The starting design is a 79-residue minibinder that lays its first two helices against its target, a Mor transcription activator domain-containing protein from Pseudomonadaceae.

Target: MNIESARDLLPSAVQRIADAVGLAAALRLVEQLGGTSWYFAQGHGRHGQARVAALEEIVGEDAARRLTFLMNEREVVYIPKCDKAIRRLRDAEIHRQFDQAVREGVSTNTVVNELARTYEMSDRHVWRILKTPPLDIYDEHPVTPDLFN

Starting design: SDEELKKVLYDDFMFFLKDGDSQDMLDFAKHQAQKNPEAVEEVIRELIEKNPEYAEELQKLLDEVLKIKAEKEAEEAAQ

Here is the predicted structure of the unmutated complex.
């Protein structure tokens, strides 16, 4: 099972966001807007422009544009407070990418620096994650039709 | 489709139940009940049936959704 299969363990709105902008940006969005209902404005008028600017501050211009296009609903979206679940997936993805890079012969300092930049944390924080065994997210099989309750 | 919506809602509610954040689940249910009150009601009733260990919490959630459904119907009647 890979990290993309584990994304099915997130609420559907957050899965769509993460698919559009990646786990790091989705985490920032959930940290800032979790527990609120958000309108992905197209930027028309003063209120629309303010909402686009706020979104851009959180995820960046390109990601904000992708979200506005892909969340092409003119209705409000509830953004769950699921930052703990996203952080669990982030940490698991950090473990996976580190293990993959090591198998490919990449310097550990290089891969840690790249992960730290991607997830906007210190190198020390990345090492702390790597020295902590990952949660059992990967013990669950990918979603199969006959395993749901 | 209606069946696809119910499947998505069911899976989302299961996430909230397992994650343990009751307020987040309530806020989600209230949001969804504004859009699709009948589907939300049906899904919560199915969740209660299939997950008796969560029945007490889910019944409280259902009560809140039914209240929102009644308020929404009253607002529409007043328009």
């Amino acid at each position: 099972m890979n990290i993309e299969s584990a994304r099915d363990l997130l609420p559907s709105a957050v899965q769509r966001i993460a698919d559009a902008v990646g786990l790091a940006a989705a985490l920032r969005l959930v940290e800032q807007l979790g527990g609120t209902s958000w309108y992905f404005a197209q930027g028309h008028g003063r209120h629309g422009q303010a909402r686009v600017a706020a979104l851009e501050e959180i995820v960046g211009e390109d990601a904000a544009r992708r979200l506005t296009f892909l969340m092409n609903e003119r209705e409000v979206v509830y953004i769950p407070k699921c930052d703990k679940a996203i952080r669990r997936l982030r940490d698991a993805e950090i473990h996976r990418q580190f293990d993959q890079a090591v198998r490919e012969g990449v310097s550990t300092n290089t891969v840690v620096n790249e992960l730290a930049r991607t997830y906007e944390m210190s190198d020390r924080h990345v090492w702390r994650i790597l020295k902590t065994p990952p949660l059992d997210i990967y013990d669950e099989h990918p979603v199969t039709p006959d395993l749901f309750n | 489709s209606d069946e696809e919506l119910k499947k998505v809602l069911y899976d989302d509610f299961m996430f909230f139940l397992k994650d343990g954040d009751s307020q987040d689940m309530l806020d989600f249910a209230k949001h969804q009940a504004q859009k699709n009150p009948e589907a939300v009601e049906e899904v919560i009733r199915e969740l209660i049936e299939k997950n008796p260990e969560y029945a007490e919490e889910l019944q409280k959630l259902l009560d809140e959704v039914l209240k929102i459904k009644a308020e929404k119907e009253a607002e529409e009647a007043a328009q």

Every structure and binding outcome here comes from computation, not experiment. The binder's first helix covers the target's Leu9 to Ser12 and reaches Pro80, Cys82 and Ala85. Its second follows the target from Val76 to Lys81, surrounding Tyr78. Each trial alters the incumbent, the best design so far, and is compared with it.

Trial 1 combines p.Asp12Glu, p.Phe15Trp and p.Phe28Ser. Asp12 hydrogen-bonds to the side chain and backbone of target Ser12, Phe15 lies against target Leu9, Pro11, Cys82 and Ala85, and Phe28 meets target Tyr78. The variant is predicted to bind far worse. The binder shifts, Trp15 gains backbone hydrogen bonds, and Glu12 loses its own. Lost polar geometry and the missing ring at 28 are both plausible causes.

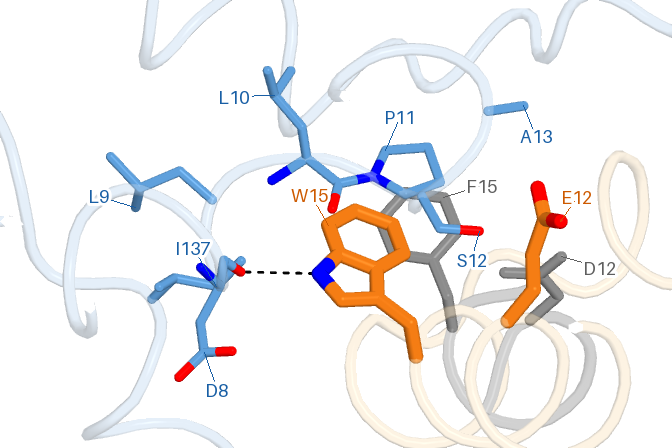
Binder p.Phe15Trp and p.Asp12Glu beside target Asp8 to Ala13, with old side chains gray, new ones orange and target residues blue. Only one of the repeated predictions is pictured each time, with dashes for its possible hydrogen bonds; the text follows the consensus of the predictions, so the two can differ.

Trial 2 makes p.Lys7Arg, at a position with no lasting target contact. Predicted binding is essentially unchanged. Arg7 keeps the charge and likewise finds no partner.

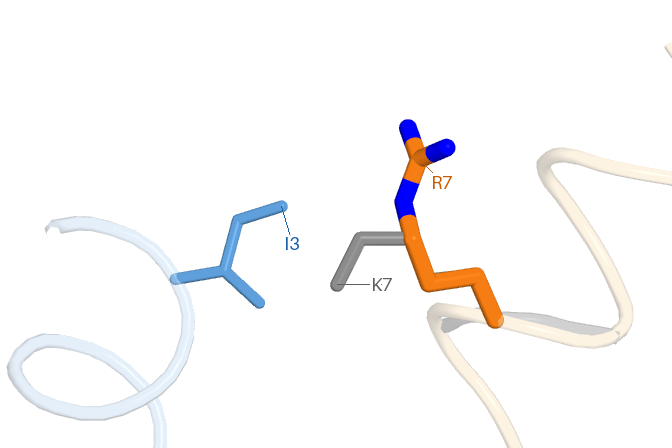
Binder p.Lys7Arg near target Ile3, with the old binder overlaid on the new pose.

Trial 3 brings together p.Asp12Val, p.Phe15Leu and p.His31Tyr. Besides the two first-helix contacts, this alters a histidine that hydrogen-bonds to target Ser37 and the Val76 backbone while touching Val77 and Tyr78. It scores far below the incumbent and cannot be placed reliably. Valine's side chain cannot hydrogen-bond, but the three effects are inseparable.

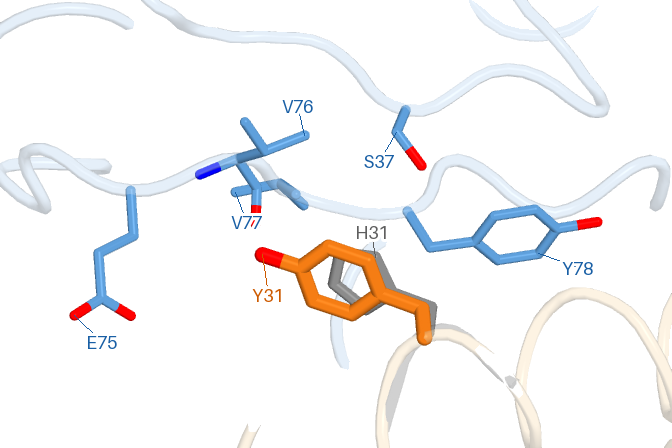
Binder p.His31Tyr, overlaid on the earlier pose, with target Ser37 and Glu75 to Tyr78.

Trial 4 tests p.Tyr10Asn, p.Asp12Gln and p.His31Tyr. Tyr10 has no regular partner, while Asp12 and His31 hold target Ser12 and Ser37. The variant underperforms badly in silico, with no dependable binding mode. Longer side chains may misplace the hydrogen-bonding groups at both sites.

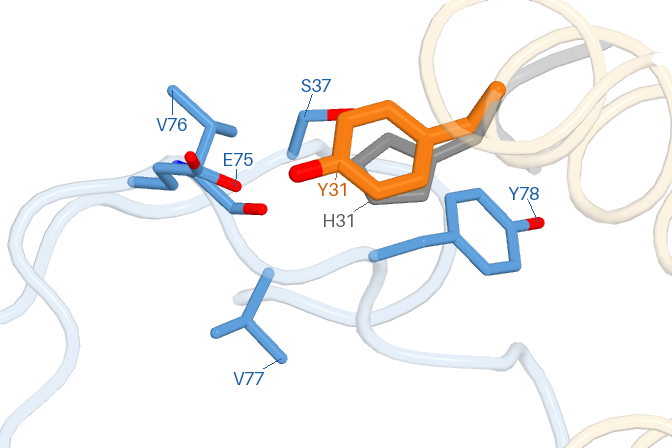
Binder p.His31Tyr, overlaid on the earlier pose, beside target Ser37, Val76 and Tyr78.

Trial 5 applies p.Tyr10Met, p.Phe15Val and p.Phe16Asn. Tyr10 is outside the interface, whereas the phenylalanines flank target Pro11, with Phe16 also reaching Pro80. This is predicted to diminish binding sharply, and the pose becomes uncertain. Aromatic faces suit proline rings, so losing both probably costs nonpolar packing.

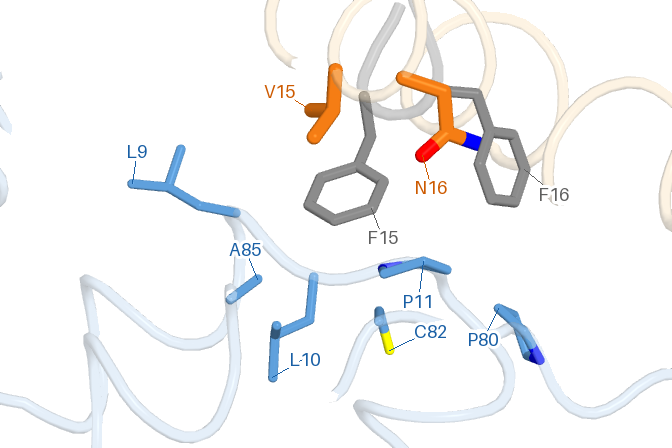
Binder p.Phe15Val and p.Phe16Asn, overlaid on the earlier pose, with target Leu9, Pro11, Pro80 and Cys82.

Trial 6 introduces p.Asp11His where the aspartate has no stable target contact. The variant is predicted to bind better and becomes the incumbent. The binder shifts, and His11 hydrogen-bonds to the backbone of target Leu10. Unlike a charged aspartate, histidine can donate to a backbone carbonyl, and removing an acid near target Asp8 may also help.

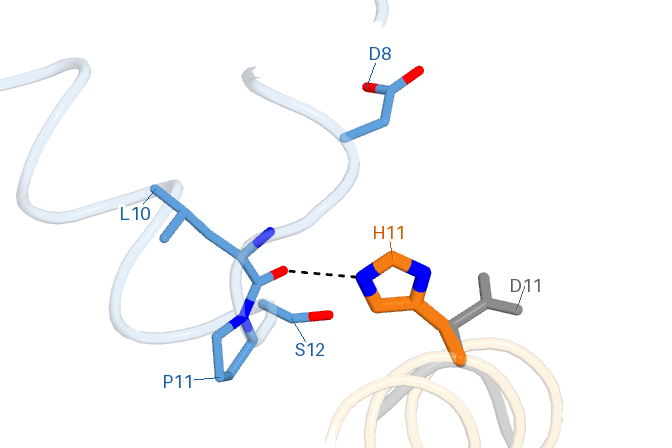
Binder p.Asp11His with target Asp8 and Leu10 to Ser12, the old binder overlaid on the new pose.

Trial 7 groups p.Ser22Met, p.His31Trp and p.Lys35Tyr. Ser22 is unengaged, His31 spans target Ser37 and Val76 to Tyr78, and Lys35 bonds to the target's Val76 backbone and now pairs with Glu75. The result scores below the incumbent. Trp31 retains only Ser37 and Tyr78, Tyr35 disengages, and binder Asp24 loses hydrogen bonds as the pose moves. The larger rings seem to loosen the second helix's hold.

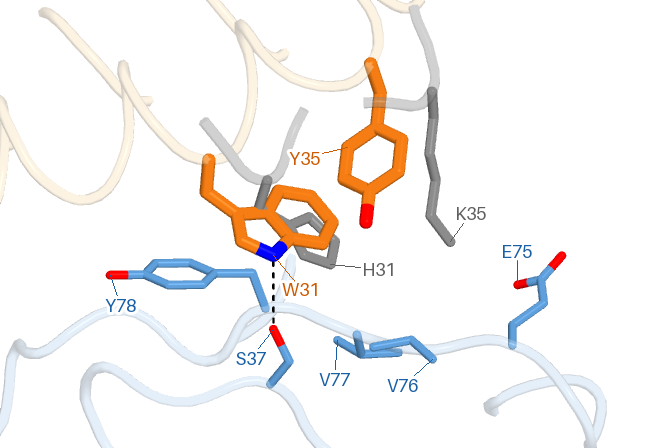
Binder p.His31Trp and p.Lys35Tyr facing target Ser37 and Glu75 to Tyr78.

Trial 8 makes p.Asp27Asn, at a residue resting against target Tyr78. It scores level with the incumbent, which stays. Asn27 keeps that contact, suggesting that charge matters little here. The pose shifts and binder His11 loses its backbone bond, apparently without net cost.

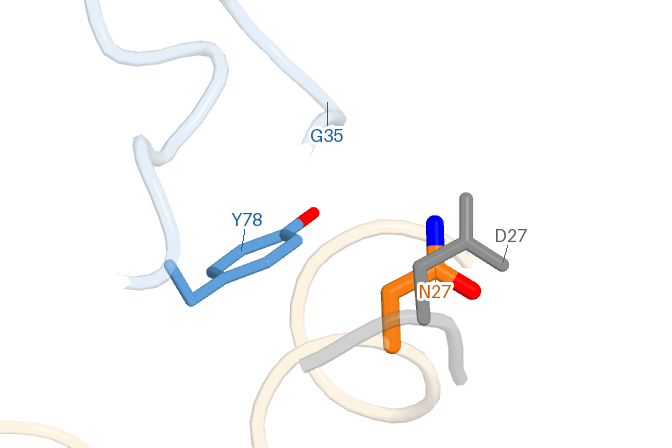
Binder p.Asp27Asn with target Gly35 and Tyr78.

Trial 9 tries p.Asp21Glu in the loop between the two helices, where Asp21 forms a salt bridge with target Lys81. The substitution is predicted to diminish binding greatly. The binder shifts and Glu21 lies against target Cys82, without the bridge. One extra methylene probably carries the charge out of position.

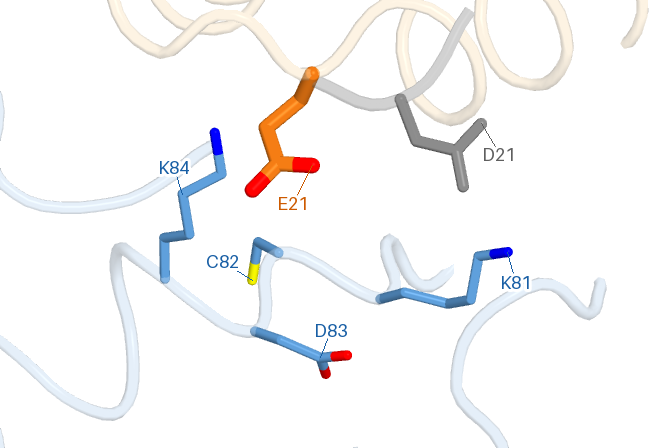
Binder p.Asp21Glu alongside target Lys81 to Lys84.

Trial 10 makes p.Lys18Arg, replacing a lysine with no persistent partner. The variant performs about the same in silico and is not kept. Arg18 only grazes target His141, likely too lightly to matter, while binder His11 switches from the backbone of target Leu10 to that of Asp8.

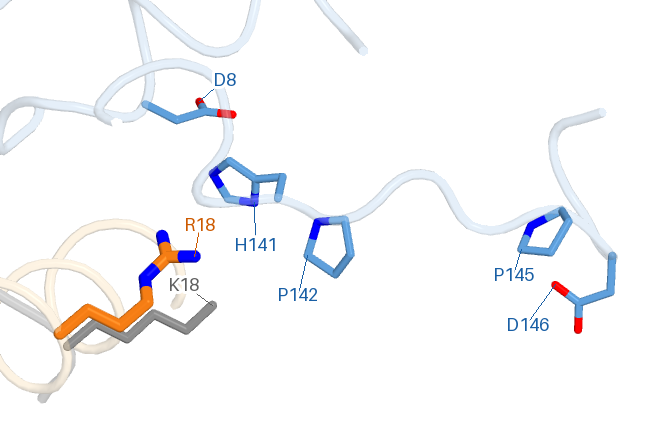
Binder p.Lys18Arg near target Asp8, His141 and Pro145.

Trial 11 tests p.Asp12Glu alone, at the residue touching target Pro11 and bonded to Ser12. The design is predicted to bind much worse, and its placement is unreliable. Since the charge is conserved, aspartate's shorter reach is probably what lets it engage the serine's hydroxyl and backbone together.

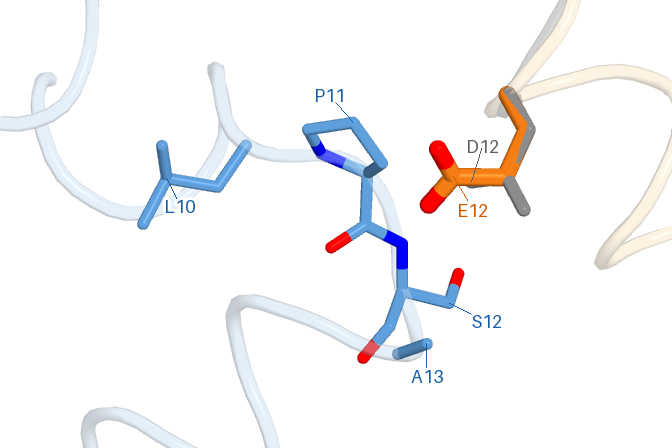
Binder p.Asp12Glu, overlaid on the earlier pose, with target Leu10 to Ala13.

Trial 12 joins p.Asp21Glu, p.Phe28Leu and p.Tyr54Leu. Asp21 pairs with target Lys81, Phe28 contacts target Tyr78, and Tyr54 is unengaged. The combination underperforms in silico. In a shifted pose, Glu21 bonds to the backbone of target Asp83 and Lys84, Leu28 keeps Tyr78, and binder Leu26 and Glu57 reach the target's tail. These additions may partly offset the lost salt bridge.

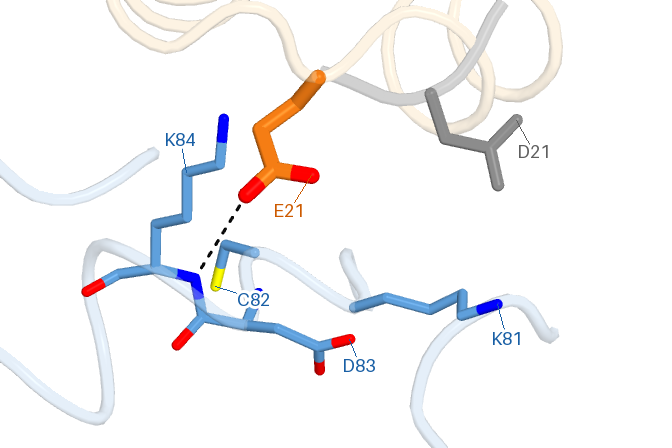
Binder p.Asp21Glu next to target Lys81, Cys82, Asp83 and Lys84.

Trial 13 replaces three aspartates through p.Asp12Ser, p.Asp19Thr and p.Asp27Glu. They engage target Ser12, Arg88 (by a salt bridge) and Tyr78, respectively. The variant scores far below the incumbent. The pose moves, the new serine merely brushes the target, Thr19 keeps only a backbone bond to Arg88, and Glu27 leaves Tyr78. Several weakened anchors probably share the cost.

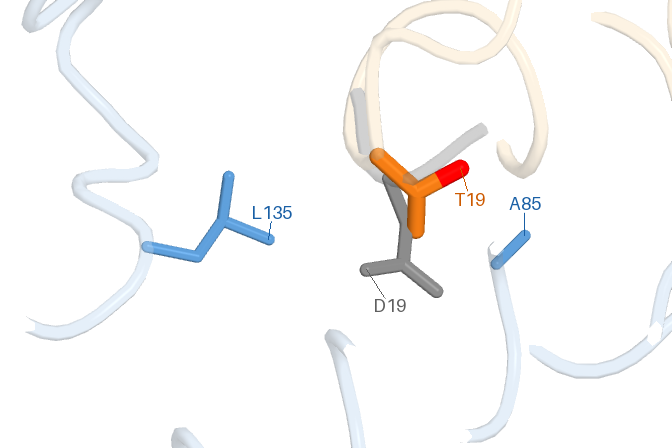
Binder p.Asp19Thr with target Ala85 and Leu135, the old binder overlaid on the new pose.

Trial 14 combines p.Asp12Glu, p.Phe16Leu and p.Leu17Phe. Asp12 holds target Ser12, Phe16 rests on target Pro80, and Leu17 has no regular partner. Binding is predicted to be far worse, with no trustworthy pose. Glu12 alone does as much, so little can be inferred about the others.

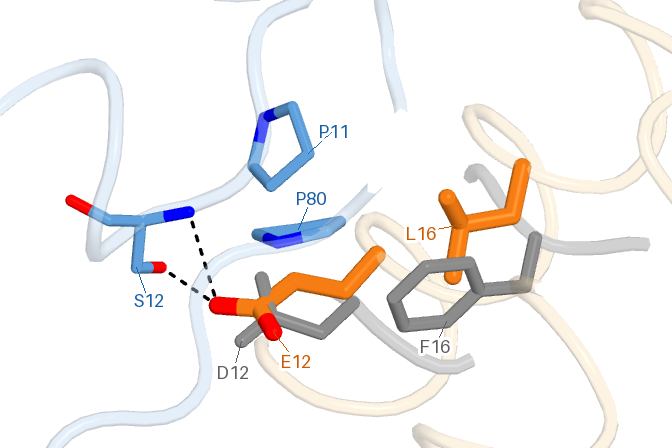
Binder p.Asp12Glu and p.Phe16Leu with target Pro11, Ser12 and Pro80.

Trial 15 makes p.Phe15Trp, p.Lys18Glu and p.Lys35Leu. Phe15 sits among target Leu9 to Pro11, Cys82 and Ala85, Lys18 is free, and Lys35 holds target Glu75 and Val76. The set is predicted to diminish binding. Trp15 bonds to the Leu9 backbone, but Leu35 detaches and binder Asp19 loses target Arg88 as the pose shifts. Those polar losses may outweigh any gain.

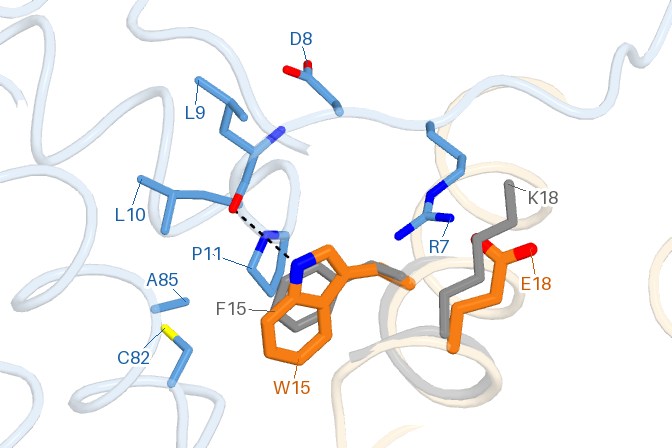
Binder p.Phe15Trp and p.Lys18Glu with target Arg7 to Pro11, Cys82 and Ala85.

Trial 16 adds a hydroxyl through p.Phe16Tyr, on the ring that meets target Pro80. The variant underperforms heavily in silico. Tyr16 still meets Pro80, so the contacts leave this unexplained. Burying an unpartnered hydroxyl is one possibility.

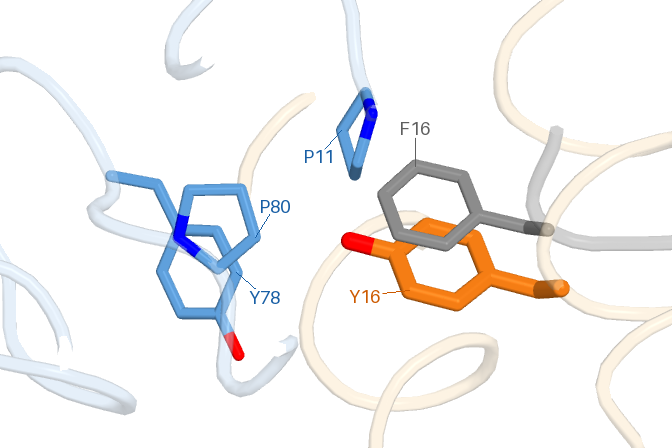
Binder p.Phe16Tyr among target Pro11, Tyr78 and Pro80.

Trial 17 combines p.Phe15Trp, p.Phe28Tyr and p.Glu56Asp. Phe15 occupies the target patch around Leu9 and Cys82, Phe28 touches target Tyr78, and Glu56 is outside the interface. The variant outperforms the incumbent in silico and replaces it. Trp15 bonds to the Leu9 backbone, Tyr28 keeps Tyr78, and Asp56 stays unengaged. Binder His11 moves to target Pro11 and Ser12, and Lys35 loses its salt bridge. Tryptophan's broad ring and hydrogen-bond donor may help, but it also appears in two lower-scoring variants and is never tested alone.

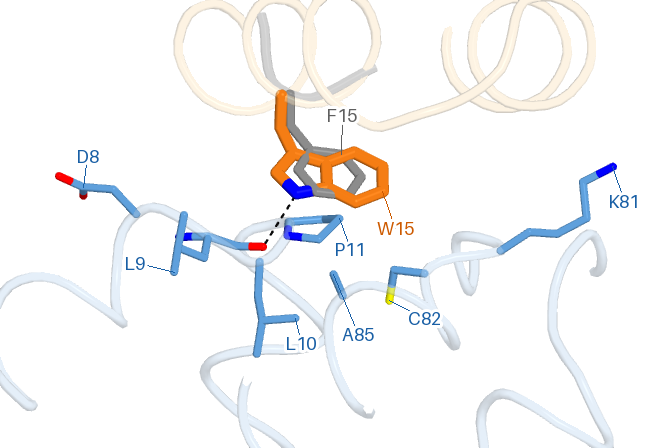
Binder p.Phe15Trp with target Asp8 to Pro11, Cys82 and Ala85.

The best design overall carries p.Asp11His, p.Phe15Trp, p.Phe28Tyr and p.Glu56Asp. It is predicted to bind far better than the start, through a confidently modelled interface.

Final design: SDEELKKVLYHDFMWFLKDGDSQDMLDYAKHQAQKNPEAVEEVIRELIEKNPEYADELQKLLDEVLKIKAEKEAEEAAQ

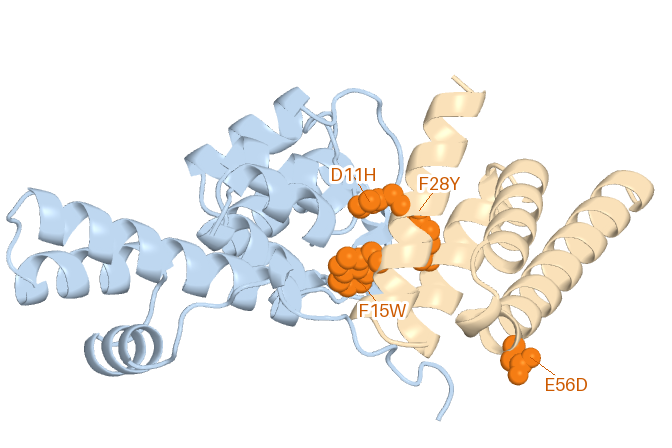
The final complex, with the target pale blue, the binder pale orange and side chains that differ from the start as orange spheres.

Against this target, the predictions favor aromatic packing framed by short, precisely placed polar groups. On the binder's first helix, they favor histidine at 11 and aspartate at 12 beside target Pro11 and Ser12, a large aromatic at 15 between target Leu9 and Cys82, and phenylalanine at 16 against target Pro80. Binder aspartates 19 and 21 match target Arg88 and Lys81.

On the second helix, the favored designs surround target Tyr78 with Asp24, aspartate or asparagine at 27, an aromatic at 28 and His31, while Lys35 holds the target's Val76 backbone. Support for positions 19, 28, 31 and 35 comes only from combined substitutions, and Asp24 is never varied. The clearest things to avoid are glutamate at 12 or 21 and tyrosine at 16, each a small chemical change with a large predicted cost.